The surface we are looking at belongs to a thiosulfate/3-mercaptopyruvate sulfurtransferase from Alphaproteobacteria. It runs from a loop, across a helix rich in hydrophobic side chains, to the edge of a β-sheet and the pocket beyond. A 94-residue minibinder covers it with several helices and a loop that pairs with the sheet. Every structure and outcome here is a computer prediction, and none has been measured.

Here is the target: MLVDNRTDDFHLGLSKSGAATEAGTLPGAKNLPHTWITTNAEGAFRDTGALGKLYQAAGIPVSGPQVNFCNTGHLASIGWFVSHELLGNDEALLYDGSMADWTHSGREAEQKIRF

And here is the starting binder: GPVYRFREGKEEYVVYDLSPRELQREAMRLAKNGNEELLKELLEIAKEERKKAKDEEEREKLKFVVRFLKIILKAFEKAFRISGEEVEKEFLNN

Predicted starting complex, target first:
Amino acid sequence: MLVDNRTDDFHLGLSKSGAATEAGTLPGAKNLPHTWITTNAEGAFRDTGALGKLYQAAGIPVSGPQVNFCNTGHLASIGWFVSHELLGNDEALLYDGSMADWTHSGREAEQKIRF
Amino acid sequence: GPVYRFREGKEEYVVYDLSPRELQREAMRLAKNGNEELLKELLEIAKEERKKAKDEEEREKLKFVVRFLKIILKAFEKAFRISGEEVEKEFLNN
């Protein structure tokens, strides 16, 4: 399972980080935006029950092989922590290179929206 | 509200009137940039604000800011990492 911790505009390809060569996400990725992890963007972490429901709503299993990524890997450290330490997924990994590494290495990004 | 000072490399910065929300916003900004040294300094500021909290609501908000900063720093150090090559091989299954 590939988990994109960016906000929906980046996941959908509507925004691009300057660190990446193209917009889009990893092929087949689901979106669990980092802004969902805290209440009202004020910094309080949601409890584990609420976090589990948000993973379910995003179509993301809370167990099994999982990769967390973002633009540069730093915010995905939070997604990794939630999955690994709070939800108990010991198979959660961090792709610290994220979209910056993916796109600079010439790998194709998925465009979720086509105009 | 209180005035805080911290350093980035050789430079000293003065930060004014940081609410718990402002501290959280700065933590997120520094985390996005991978600036571990400033995150550690911000953690110490947040701990001092927690000690000075005027009421329980403010103290609870600052407890979460402190926890958030500790989580980011721990995750930067401890996360189990995977390379782009391994992502392609193991998760795309082409």
């Amino acid at each position: 399972m590939l988990v994109d911790n960016r906000t929906d505009d980046f996941h959908l390809g509507l925004s691009k980080s300057g660190a990446a060569t193209e917009a889009g996400t990893l092929p087949g990725a689901k979106n669990l935006p980092h802004t969902w992890i805290t209440t009202n963007a004020e910094g309080a972490f949601r409890d584990t029950g609420a976090l589990g429901k948000l993973y379910q709503a995003a179509g993301i299993p809370v167990s099994g092989p999982q990769v967390n990524f973002c633009n540069t890997g730093h915010l995905a450290s939070i997604g990794w922590f939630v999955s690994h330490e709070l939800l108990g997924n010991d198979e959660a990994l961090l792709y610290d290179g994220s979209m910056a590494d993916w796109t600079h290495s010439g790998r194709e990004a998925e465009q979720k929206i086509r105009f | 509200g209180p005035v805080y000072r911290f350093r980035e490399g050789k430079e000293e910065y003065v930060v004014y009137d940081l609410s718990p929300r402002e501290l959280q916003r700065e933590a997120m900004r520094l985390a996005k940039n991978g600036n571990e040294e400033l995150l550690k300094e911000l953690l110490e500021i947040a701990k001092e604000e927690r000690k000075k909290a005027k009421d329980e609501e403010e103290r609870e908000k600052l407890k979460f800011v402190v926890r958030f900063l500790k989580i980011i720093l721990k995750a930067f150090e401890k996360a189990f990492r995977i390379s782009g090559e391994e992502v392609e091989k193991e998760f795309l299954n082409n």

We make one swap at a time and compare each mutant with the reference, the best design so far.

We begin with R21K, in the binder's first helix, which is predicted to be tolerated. The arginine only grazes the target's E42, and the lysine has no lasting contact at all. With so little to lose, the exchange seems to matter little, and we keep the starting design.

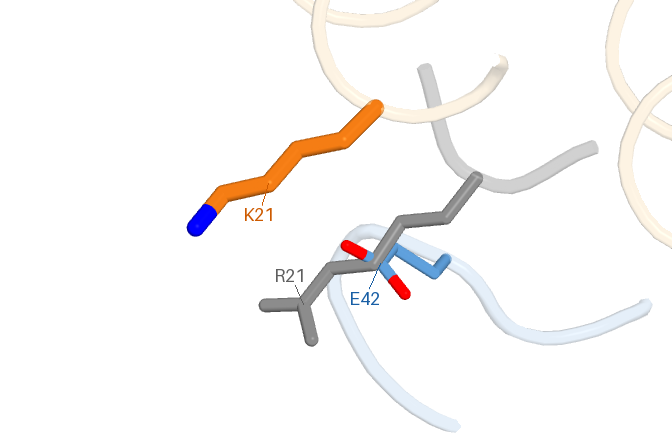
R21K beside target E42, with the old side chain in gray, the new one in orange and the target's residues in blue. Only one of the repeated predictions is pictured each time, with dashes for its possible hydrogen bonds; some don't hold up in repeat predictions, and the text doesn't count them.

E88Y, in the fourth helix, brings no predicted change. The glutamate lies against the target's W102 and forms a salt bridge with its R107. Tyrosine keeps the tryptophan contact and gives up the bridge, while a few contacts shift elsewhere. Either the bridge is worth little or those shifts make up for it. The reference stands.

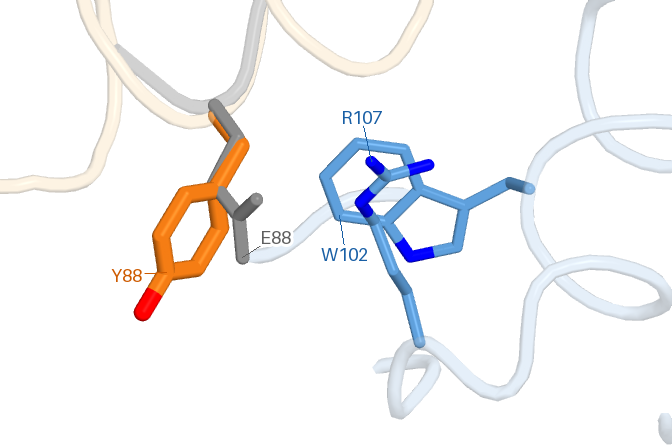
E88Y with target W102 and R107.

Back in the first helix, M28L is also predicted to be tolerated. Methionine rests on the target's L75, whereas the shorter, branched leucine only brushes L75 and H34. That hydrophobic contact can apparently be loosened at little cost, but we have no reason to adopt the swap.

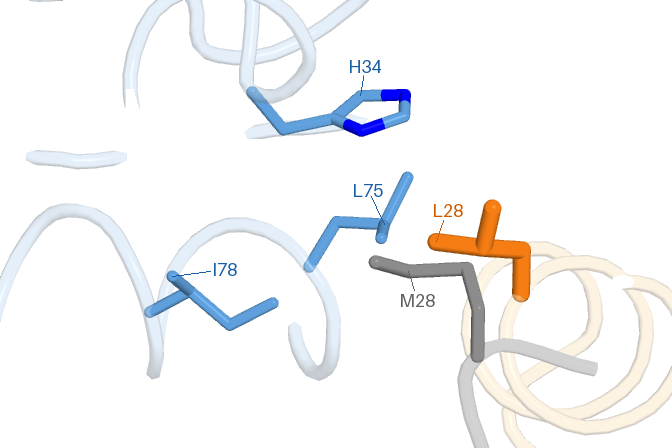
M28L with target H34, L75 and I78.

R81F, in the loop along the target's sheet, is a predicted loss. Arginine does two jobs here: it lies against the target's L94 and D96, and its charged tip pairs with D96. Phenylalanine still touches both but offers the aspartate no partner, and some packing in the binder's first and third helices goes too. The missing salt bridge is a likely cause, so R81 stays.

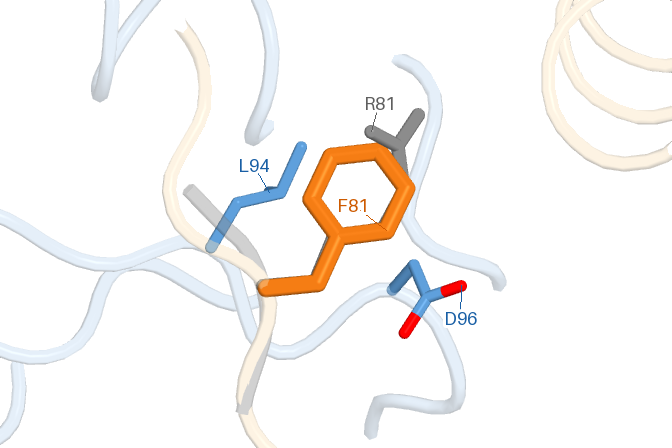
R81F with target L94 and D96.

Next door, F80S is predicted to be advantageous. The phenylalanine sits against the target's W80 and H84, and its backbone hydrogen-bonds to the target's L94. Serine keeps only the backbone bond. Further away, the binder's G34 gains a backbone hydrogen bond to target T72, its E36 reaches H74, and its F76 meets G73. Perhaps removing the bulky ring lets the binder settle differently against the target. This mutant becomes the reference.

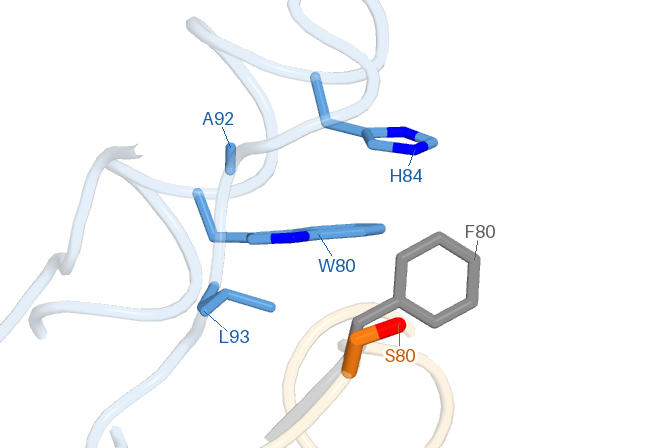
F80S with target W80, H84, A92 and L93.

On that background, M28E gives a predicted gain. Methionine now touches the target's H34 and L75, and glutamate retains just H34. The contact pattern alone does not explain the gain, though a carboxylate can accept a hydrogen bond from histidine and may suit this neighbor better. We carry E28 forward with S80.

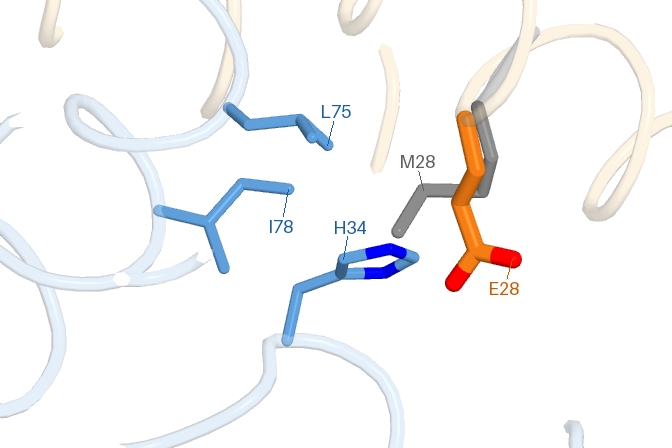
M28E with target H34, L75 and I78.

V87F, in the fourth helix, is predicted to be severely damaging. Valine nestles among the target's V67, Y95 and W102. Phenylalanine touches these and reaches L2 and L26 as well, yet the binder's E88 loses W102 and its distant G34 loses the bond to T72. The ring is probably too large for the pocket and pushes the binder out of position, so touching more residues need not mean fitting better. We keep valine.

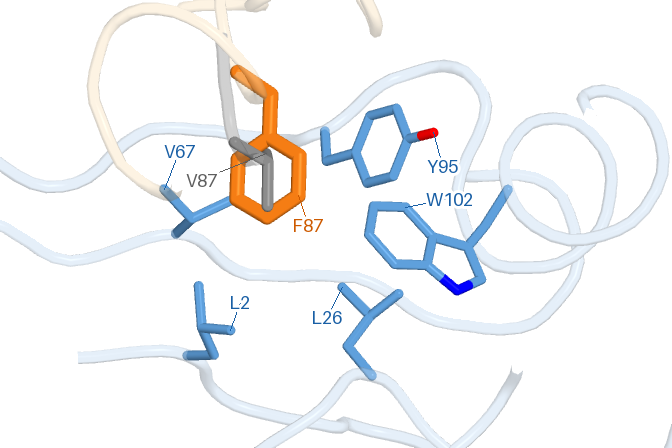
V87F with target L2, L26, V67, Y95 and W102.

For G84D, in the same helix, the prediction is essentially unchanged. Glycine makes only glancing contact with the target. Aspartate leans on the target's Y95 and forms a salt bridge with R107, but it also comes close to the negative charge of D101. Attraction and repulsion may cancel, and the swap is set aside.

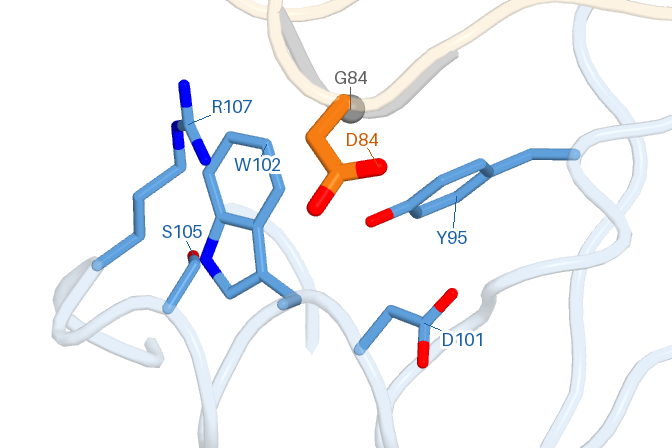
G84D with target Y95, D101, W102, S105 and R107.

E28I comes out as a predicted loss. Both side chains touch the target's H34, and the only contact to disappear is between the binder's F64 and target T38. Since glutamate outdoes both methionine and isoleucine, and leucine merely matches methionine, a polar partner for the histidine seems preferable to a hydrophobic one. E28 remains.

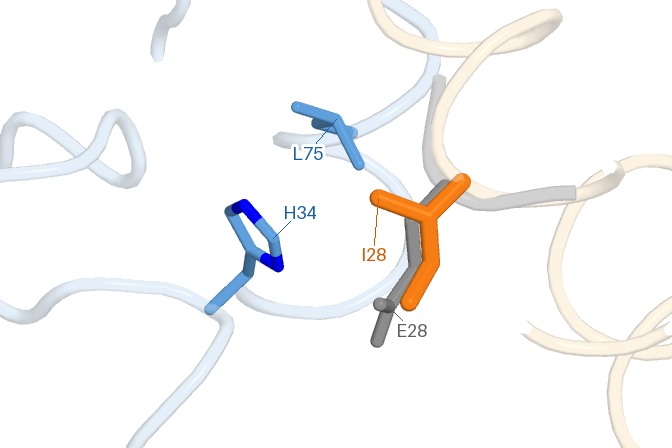
E28I with target H34 and L75.

One helical turn away, Q24N is predicted to be damaging. Glutamine just skims the target's T38, E42 and G43, and asparagine, shorter by a methylene, falls out of regular contact. The binder's E36 also loses its hydrogen bond to target H74, although its I71 picks up I78. Reach may matter here, or the cost may lie in that distant bond. The reference is unchanged.

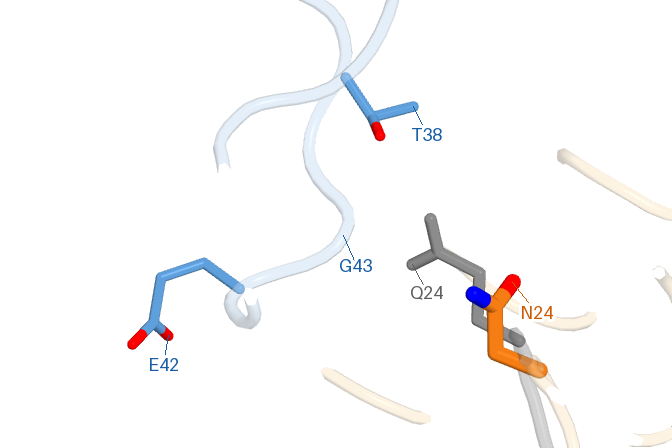
Q24N with target T38, E42 and G43.

Near the end of the first helix, K32H is predicted to be tolerated. Lysine lies against the target's F10 and L75. Histidine preserves that packing and adds backbone and side-chain hydrogen bonding with the target's N71. Such bonds may only repay the cost of taking polar groups out of water, and we stay with lysine.

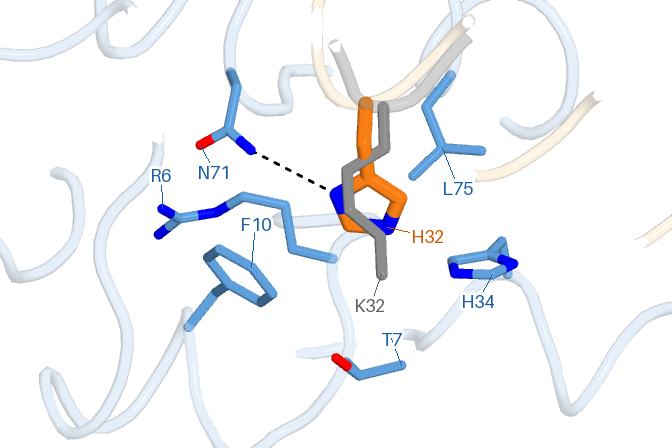
K32H with target R6, T7, F10, H34, N71 and L75.

With E36A, in the second helix, we see a predicted loss. Glutamate hydrogen-bonds to the target's H74, whereas alanine can only touch it. That points to the bond as the useful feature, and we retain E36.

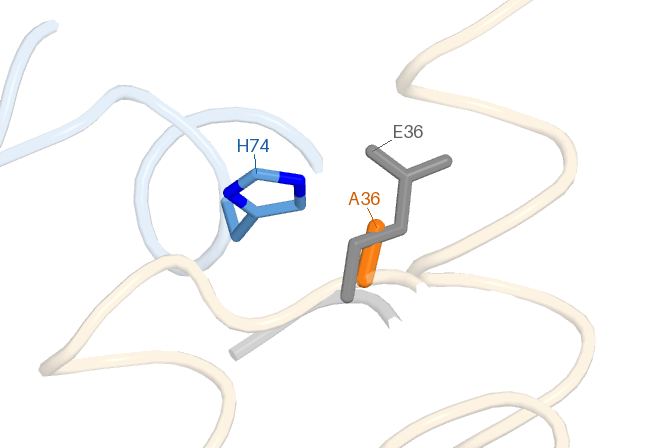
E36A with target H74.

K32Q is neutral in the prediction. Like lysine, glutamine lies against the target's F10 and L75, and it adds a backbone hydrogen bond to N71. Lysine, histidine and glutamine all fare alike, which suggests that the packing they share needs no particular charge. The swap is not kept.

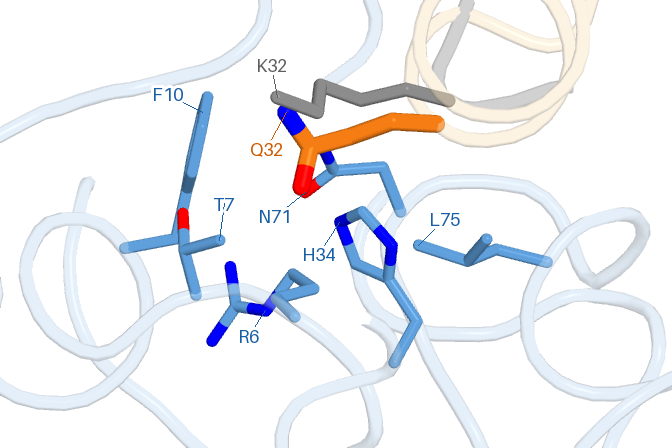
K32Q with target R6, T7, F10, H34, N71 and L75.

F91W, in the fourth helix, is predicted to be tolerated. Phenylalanine covers the target's L2, P65 and V67, and tryptophan extends the coverage to M1 and Q66. This site seems open enough for a larger ring, though the extra area brings no clear benefit. We keep F91.

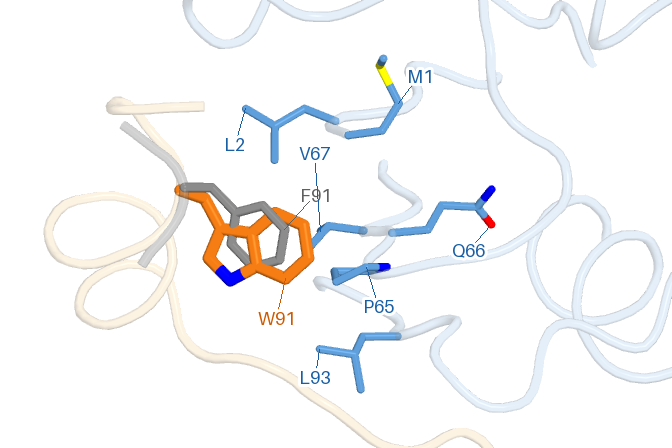
F91W with target M1, L2, P65, Q66, V67 and L93.

The swap E36I is predicted to be damaging. Isoleucine rests against the target's H74 but cannot make glutamate's hydrogen bond. A small and a larger hydrophobic residue both fall short here, so the deficit is more likely polarity than bulk. Glutamate stays.

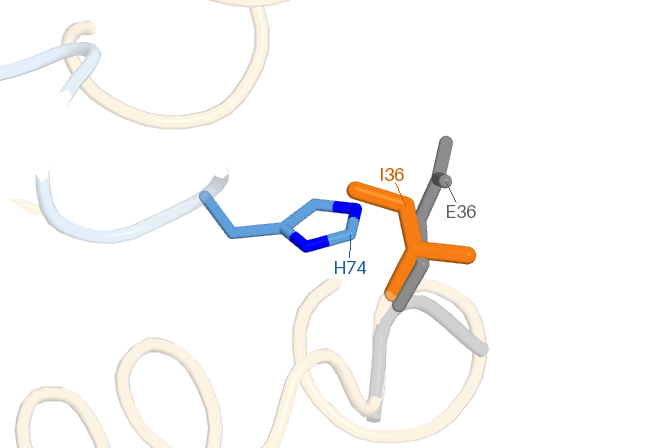
E36I with target H74.

Q24K yields a predicted gain. Where glutamine only skims the surface, lysine lies along the target's T38 and E42, hydrogen-bonding to the threonine and forming a salt bridge with the glutamate. Its length and positive charge apparently suit this spot, consistent with the poorer showing of the short asparagine. The gain comes even though the binder's K78 loses contact with target W80 and E85. This mutant becomes the reference.

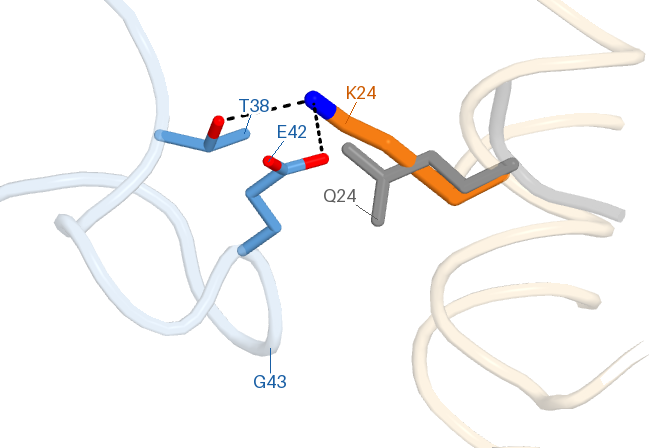
Q24K with target T38, E42 and G43.

That gives us the best design overall, carrying F80S, M28E and Q24K: GPVYRFREGKEEYVVYDLSPRELKREAERLAKNGNEELLKELLEIAKEERKKAKDEEEREKLKFVVRFLKIILKAFEKASRISGEEVEKEFLNN

Together these swaps amount to a large predicted gain over the start, and the interface is modelled with confidence. In this structure the binder's E28 does hydrogen-bond to target H34, and its R25 joins K24 in pairing with target E42.

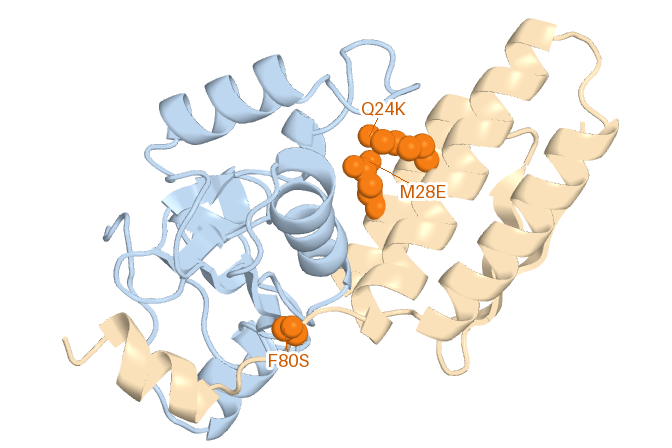
The final complex, with the target in pale blue, the binder in pale orange and the side chains that differ from the start as orange spheres.

So what does this target want? In the models, the binder's F64, F68, I71 and I72 form a hydrophobic center over the target's F45, I78 and F81, while the backbones of binder residues 80 and 82 pair with target L94. Apart from position 80, these residues go unswapped, so their importance is inferred from structure alone.

Around that center, the predictions favor polar side chains matched to their neighbors: a long, positive lysine at binder position 24 for target T38 and E42, glutamates at 28 and 36 for target H34 and H74, and arginine at 81 for target D96. They favor a small serine at 80 and a compact valine at 87. Binder position 91 accepts phenylalanine or tryptophan, and 21, 32, 84 and 88 are indifferent to the swaps tried. What the predictions discourage is a bulky ring at 80, 81 or especially 87, a shorter side chain at 24, and hydrophobic replacements for the glutamates that face the target's histidines.